Mutating a nanobody against a Streptomyces phosphopantetheine-binding protein

Target, a phosphopantetheine-binding protein or one domain of it: MINASPVNHEPEQGVVMSQASAESSALERLLEVISDTLEMEVKDGSVSFLGLGGDSLAAIIVAETLREEGLIVEIGDIFSDMPLERVATALQAP

Starting nanobody (VHH): QVQLVESGGGLVQAGGTLKLSCAASGSISSFIVMAWYRQAPGKQRELVASISRSGRTFYADSVKGRFTISKDNAENTLYLRMNSLKPEDTAVYYCKAVERRGFYLVRYWGQGTQVTVSS

The predicted pose of the binder on its target:
């Protein structure tokens, strides 16, 4: 369960966050989903999915997982040599 | 737990068409992705096509434009329609399904169906 403990109604900061803050949060979530999917710890956004040894099926799983959370990304952006921090800037709400 | 059974393979002349089916023993709507793989003698198993829970598809370059993946959630069946078959498509074709269970993935494989394309 997300930290919605009592609370709540934690401030809905995503909409008014600065560009840098929003990109950091998107990057953190992307790295978590990739880490879970590849079963490794990934904390560095300067690496790429292909550089981590990710294959095309794993990229599809990542994209579908993010889509179910409301974050849209092209499979080809994930399954590439693009640094993950750049992939995170392409995440879109549907 | 879930069983996948492929069918529809066989011998076909180059240029021909086949439709493979993969029947699941349970609901396929819960799988985050389903896929077809193939393995030719002496080669590594390779991804041919996949379809996500939301219906997004991916195709290997070698089959793009010739093969179509689809699924029928009501019949719990995955399909691969293969047109313009070539001798290099000769392989055992395997169905794969992936279920996400919280922090980990459960993967299921079928036993395969042989496709042989004669020149």

The site was mostly helical, with hydrophobic L57, I60, I61 and I75 alongside acidic D36, E39, E64 and E68. Numbering is sequential along each chain, and all mutations were in the nanobody. Structures and effects on binding were computed with a model, never measured. Each design was made from, and compared with, the best so far, called the reference.

1. L105F, in CDR3, was predicted to improve binding. Leucine had packed against target I61, whereas the larger ring also reached D36 and T37, probably covering more surface. Nanobody R100 meanwhile traded hydrogen bonds to target T37 and T65 for a salt bridge to E69, close to the like-charged R29. This design became the reference.

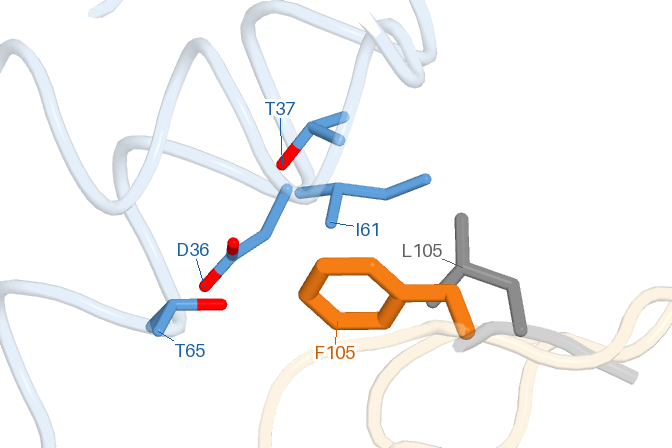
L105F beside target D36, T37, I61 and T65, with the old side chain gray, the new one orange and target residues blue. Only one of the repeated predictions is pictured each time, with dashes for its possible hydrogen bonds; only those that persist from model to model count as bonds in the text.

2. R100Q, also in CDR3, was predicted to impair binding severely. Arginine had rested on target T65 and paired with E69. Neutral glutamine could not form that salt bridge, but the model found no reliable pose, leaving the cause uncertain.

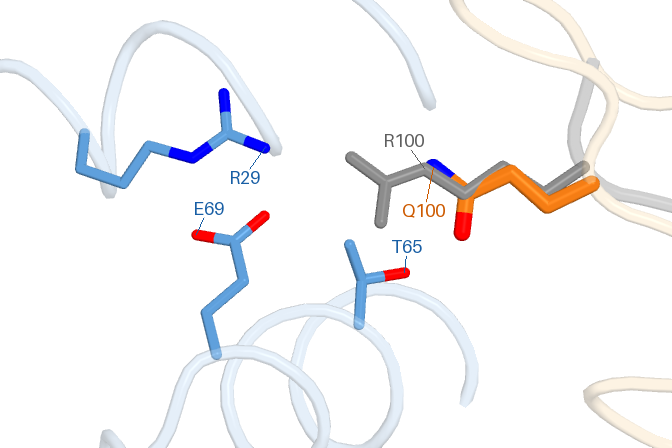
R100Q with target R29, T65 and E69.

3. With R53Y in CDR2 and R107S in CDR3, the nanobody was far less likely to bind, by the model. R53 had formed a salt bridge with target E68, and R107 had engaged E39 and the T37 backbone. Tyrosine only grazed target E64, and serine made no lasting contact. Either lost charge pair could have been responsible.

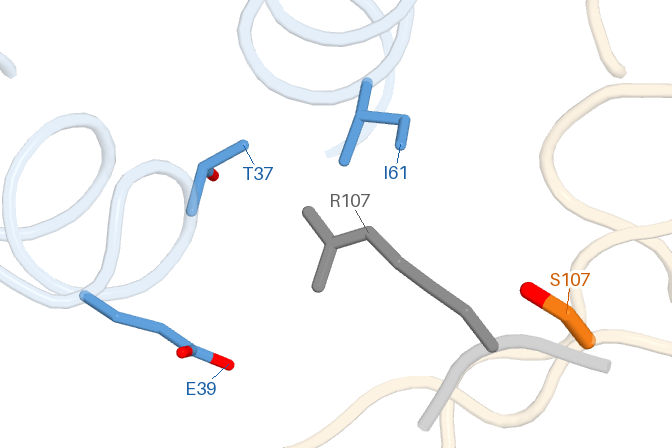
R107S with target T37, E39 and I61.

4. R56I in CDR2, together with F105L, left predicted binding about the same. Isoleucine packed on target I75 in place of an arginine lying against the like-charged R67, while leucine gave up target D36. A gain at 56 may have offset the loss of the ring. The reference was retained.

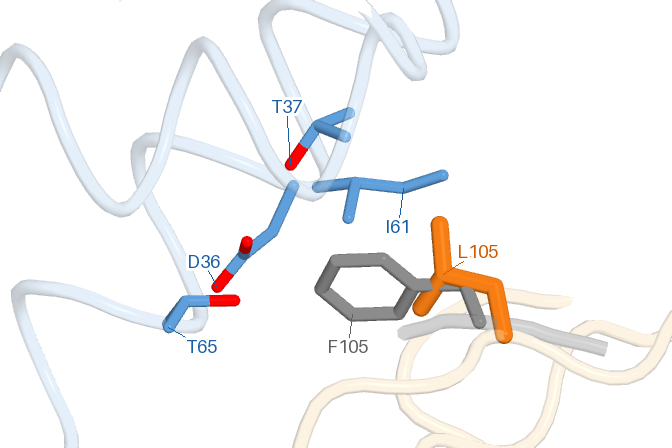
F105L with target D36, T37, I61 and T65.

5. R53D with F103I, in CDR3, was predicted to diminish binding greatly. Aspartate replaced the salt bridge to target E68 with two neighboring negative charges. Position 103 only brushed target D36 before and after, so the charge reversal was the likelier cause.

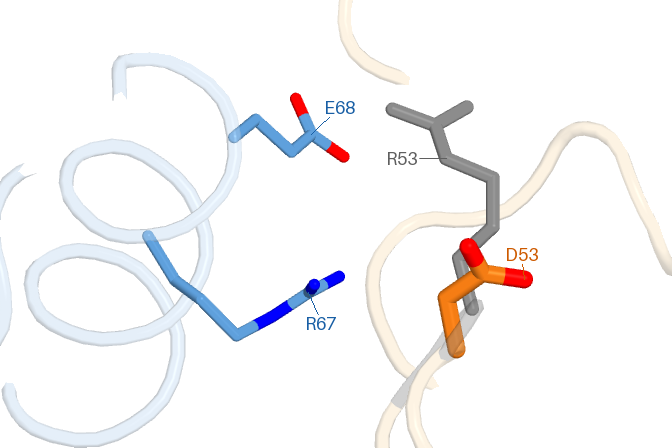
R53D with target R67 and E68.

6. V33T in CDR1 and V98A in CDR3 made the nanobody much less likely to bind, by the model, and no dependable pose emerged. Both valines had packed on target I61, and nanobody V33 on L57 too. Adding a hydroxyl and shortening a side chain plausibly spoiled this hydrophobic fit, though their effects were not separated.

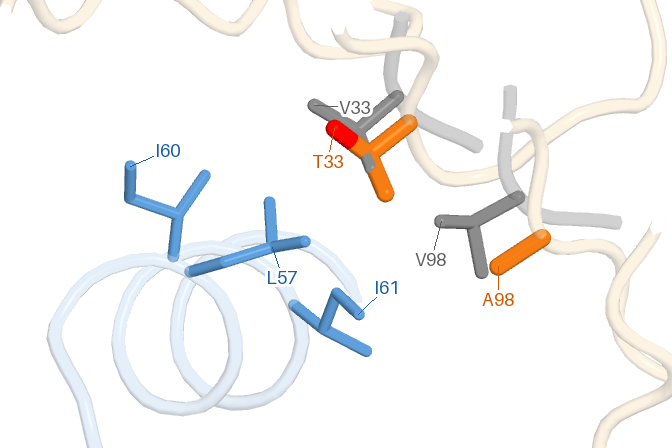
V33T and V98A with target L57, I60 and I61.

7. R53K had little predicted effect on binding. Lysine preserved the salt bridge to target E68, suggesting that positive charge mattered more here than arginine's particular shape. The reference kept R53.

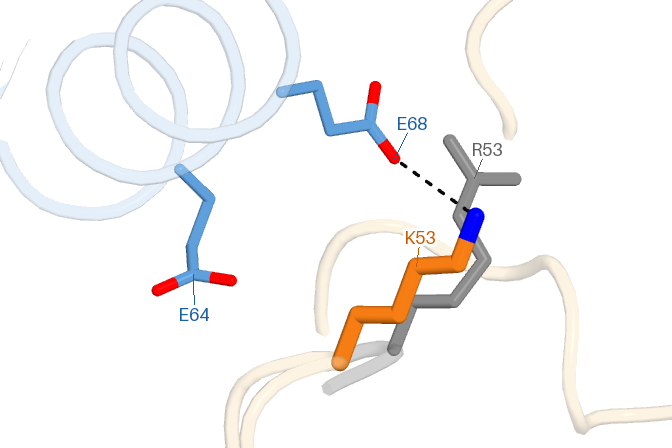
R53K with target E64 and E68.

8. I32S, in CDR1, was predicted to impair binding sharply. Isoleucine had lain against target E64 and T65, whereas serine held no stable contact. Even polar residues offer carbon atoms to pack against, and serine was probably too small to reach them.

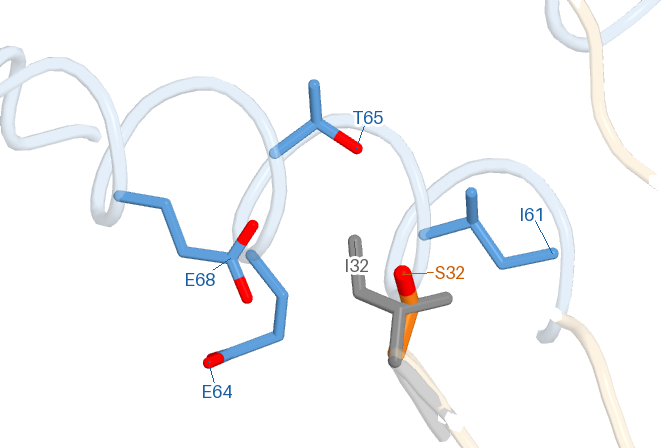
I32S with target I61, E64, T65 and E68.

9. Pairing S52H in CDR2 with F105L was predicted to diminish binding greatly, and the complex could not be modelled with confidence. Serine had packed against target E64 and hydrogen-bonded to it. Since L105 had been accommodated in earlier designs, crowding by the histidine ring was the more plausible explanation.

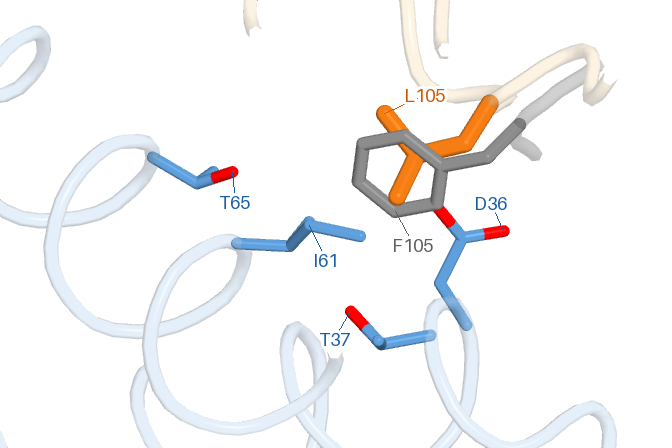
F105L with target D36, T37, I61 and T65.

10. R100V left the nanobody far less likely to bind, by the model. Short, branched valine could not reproduce arginine's pairing with target E69. As with glutamine, however, there was no trustworthy pose to show what had changed.

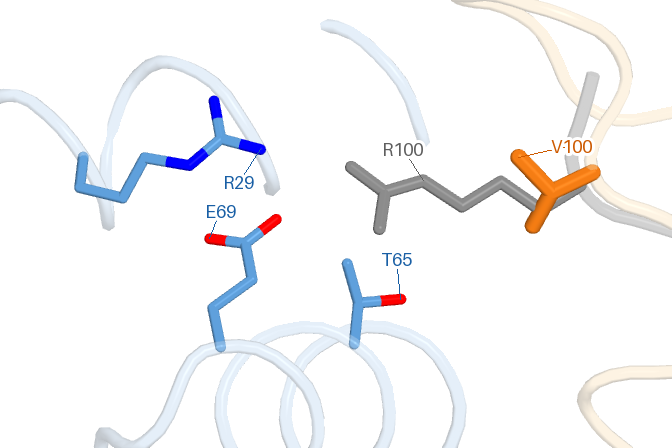
R100V laid onto the earlier design's pose, with target R29, T65 and E69.

11. I32Y with R56P was predicted to impair binding severely. Tyrosine packed on target I61 and E68 and hydrogen-bonded to T65 and E68. However, proline scarcely reached target E64 and R67, nanobody S52 lost its hydrogen bond to target E64, and nanobody R100 lost its salt bridge. The bulky ring or a proline-constrained CDR2 may have disturbed neighboring contacts.

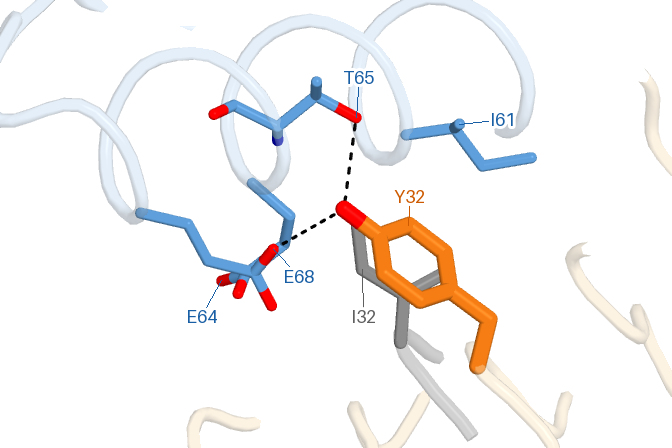
I32Y with target I61, E64, T65 and E68.

12. R56F with F105L was predicted to diminish binding. F56 left target R67 to pack on I60 and I75, while L105 again lost target D36. This design differed from design 4 only at 56, so isoleucine apparently suited that position better than phenylalanine, for reasons the contacts did not reveal.

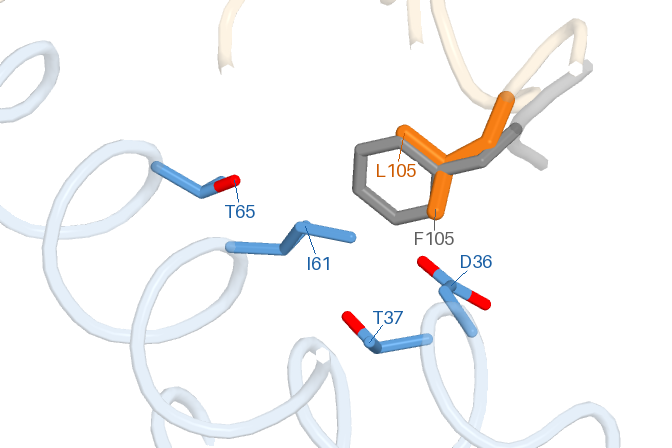
F105L with target D36, T37, I61 and T65.

13. F58Y in CDR2, combined with R100N, was predicted to boost binding. Tyrosine kept the ring's packing on target I60. Asparagine only skimmed target T65, giving up both the E69 salt bridge and the like-charge contact with R29. That bridge was therefore dispensable here, and the contacts did not explain why this pair fared so differently from R100Q and R100V. Both mutations entered the reference.

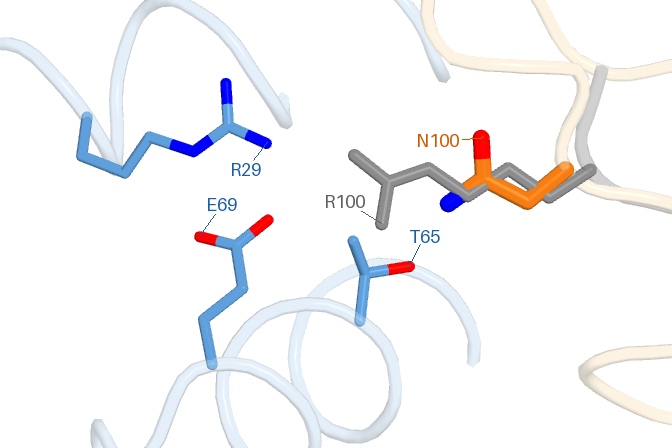
R100N with target R29, T65 and E69.

14. With R56Y and R107K, the nanobody was less likely to bind, by the model. In the new reference, R56 formed a salt bridge with target E64, which tyrosine exchanged for packing on I60 and I75. Lysine still paired with target E39 but lost the hydrogen bond to the T37 backbone. Either change may have contributed.

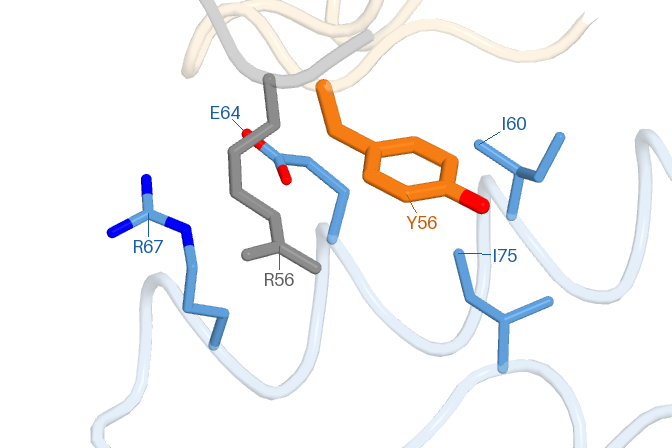
R56Y with target I60, E64, R67 and I75.

15. I32L with G102E, in CDR3, left predicted binding essentially unchanged. Leucine kept contact with target E64 and touched I61 instead of E68, consistent with a similarly sized aliphatic residue serving as well. Glycine had hardly reached target D36, and glutamate found no steady partner. Neither mutation was kept.

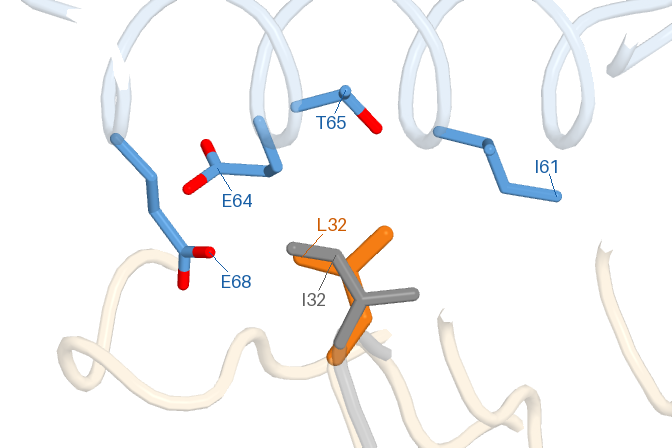
I32L with target I61, E64, T65 and E68.

16. S52V with F103N was predicted to improve binding. Valine packed on target E64 without serine's hydrogen bond, while nanobody S54 regained its own hydrogen bond to that glutamate and nanobody R56 lost its salt bridge. Nanobody V33 again reached target L57. Position 103 stayed marginal to target D36, so compact packing at 52 was a plausible but unisolated cause. This design became the reference.

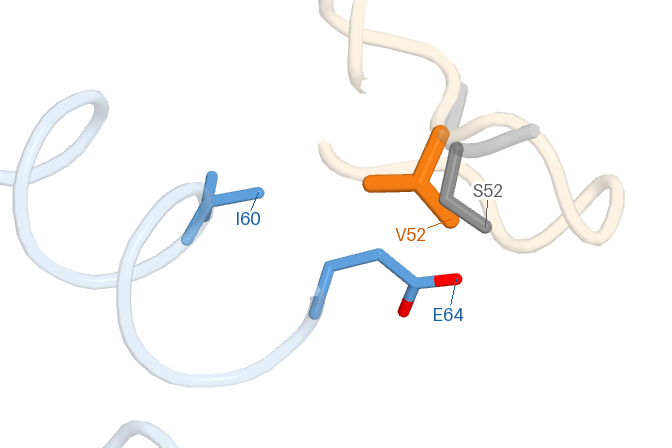
S52V with target I60 and E64.

17. V52Y and S54Q, both in CDR2, were predicted to diminish binding drastically, with no credible pose. Valine had packed against target E64 and serine had hydrogen-bonded to it. Enlarging both probably overcrowded this spot, as histidine may have done in design 9.

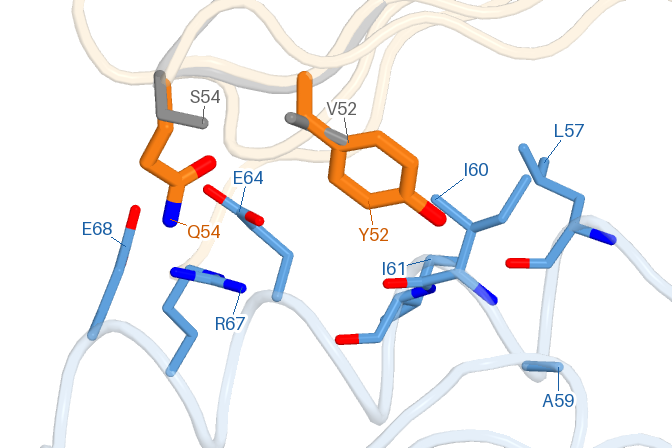
V52Y and S54Q laid onto the earlier design's pose, with target L57, I60, I61, E64, R67 and E68.

18. R53Y with R107K made the nanobody much less likely to bind, by the model. Tyrosine merely grazed target E64 and E68, and lysine was left at the fringe of E39. Both salt bridges and the hydrogen bond to the target's T37 backbone were gone, echoing design 3.

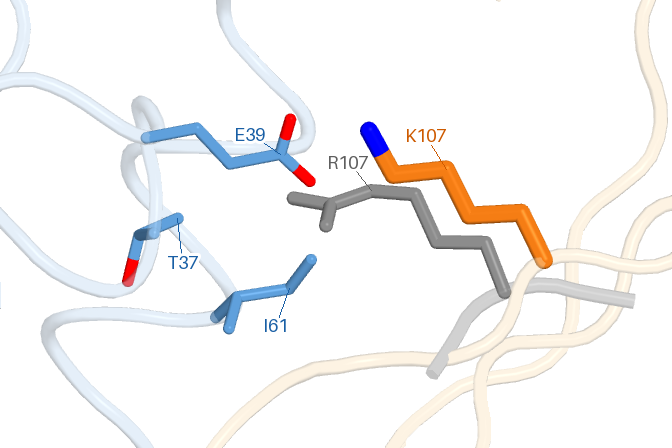
R107K with target T37, E39 and I61.

Design 16 was the best overall. It carried S52V, F58Y, R100N, F103N and L105F, had a confidently modelled interface, and was far more likely to bind than the starting nanobody, by the model.

Final sequence: QVQLVESGGGLVQAGGTLKLSCAASGSISSFIVMAWYRQAPGKQRELVASIVRSGRTYYADSVKGRFTISKDNAENTLYLRMNSLKPEDTAVYYCKAVENRGNYFVRYWGQGTQVTVSS

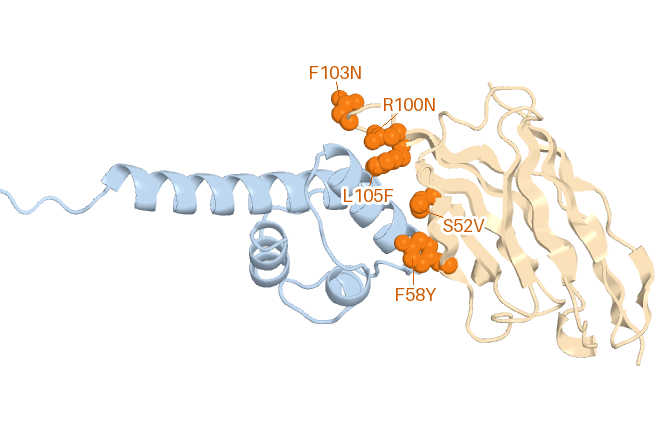
The final complex, with the target pale blue, the nanobody pale orange and side chains differing from the start as orange spheres.

The predictions favored hydrophobic cover for target L57, I60, I61 and I75, supplied by nanobody V33, Y58 and V98, with framework Y37 and L47 also against target L57. Phenylalanine at 105 extended this cover to target D36 and T37. Around target E64, they favored isoleucine or leucine at 32, a compact residue at 52 and a hydrogen-bonding serine at 54. Target E68 was best met by arginine or lysine at 53, and target E39 by arginine at 107, which also reached the T37 backbone.

The predictions argued against serine at 32, glutamine or valine at 100, and, on the evidence of paired mutations only, rings at 52 or 56, loss of positive charge at 53, and making 33 more polar while shortening 98. Overall, they favored a closely fitted hydrophobic center flanked by positive charges facing target E39 and E68.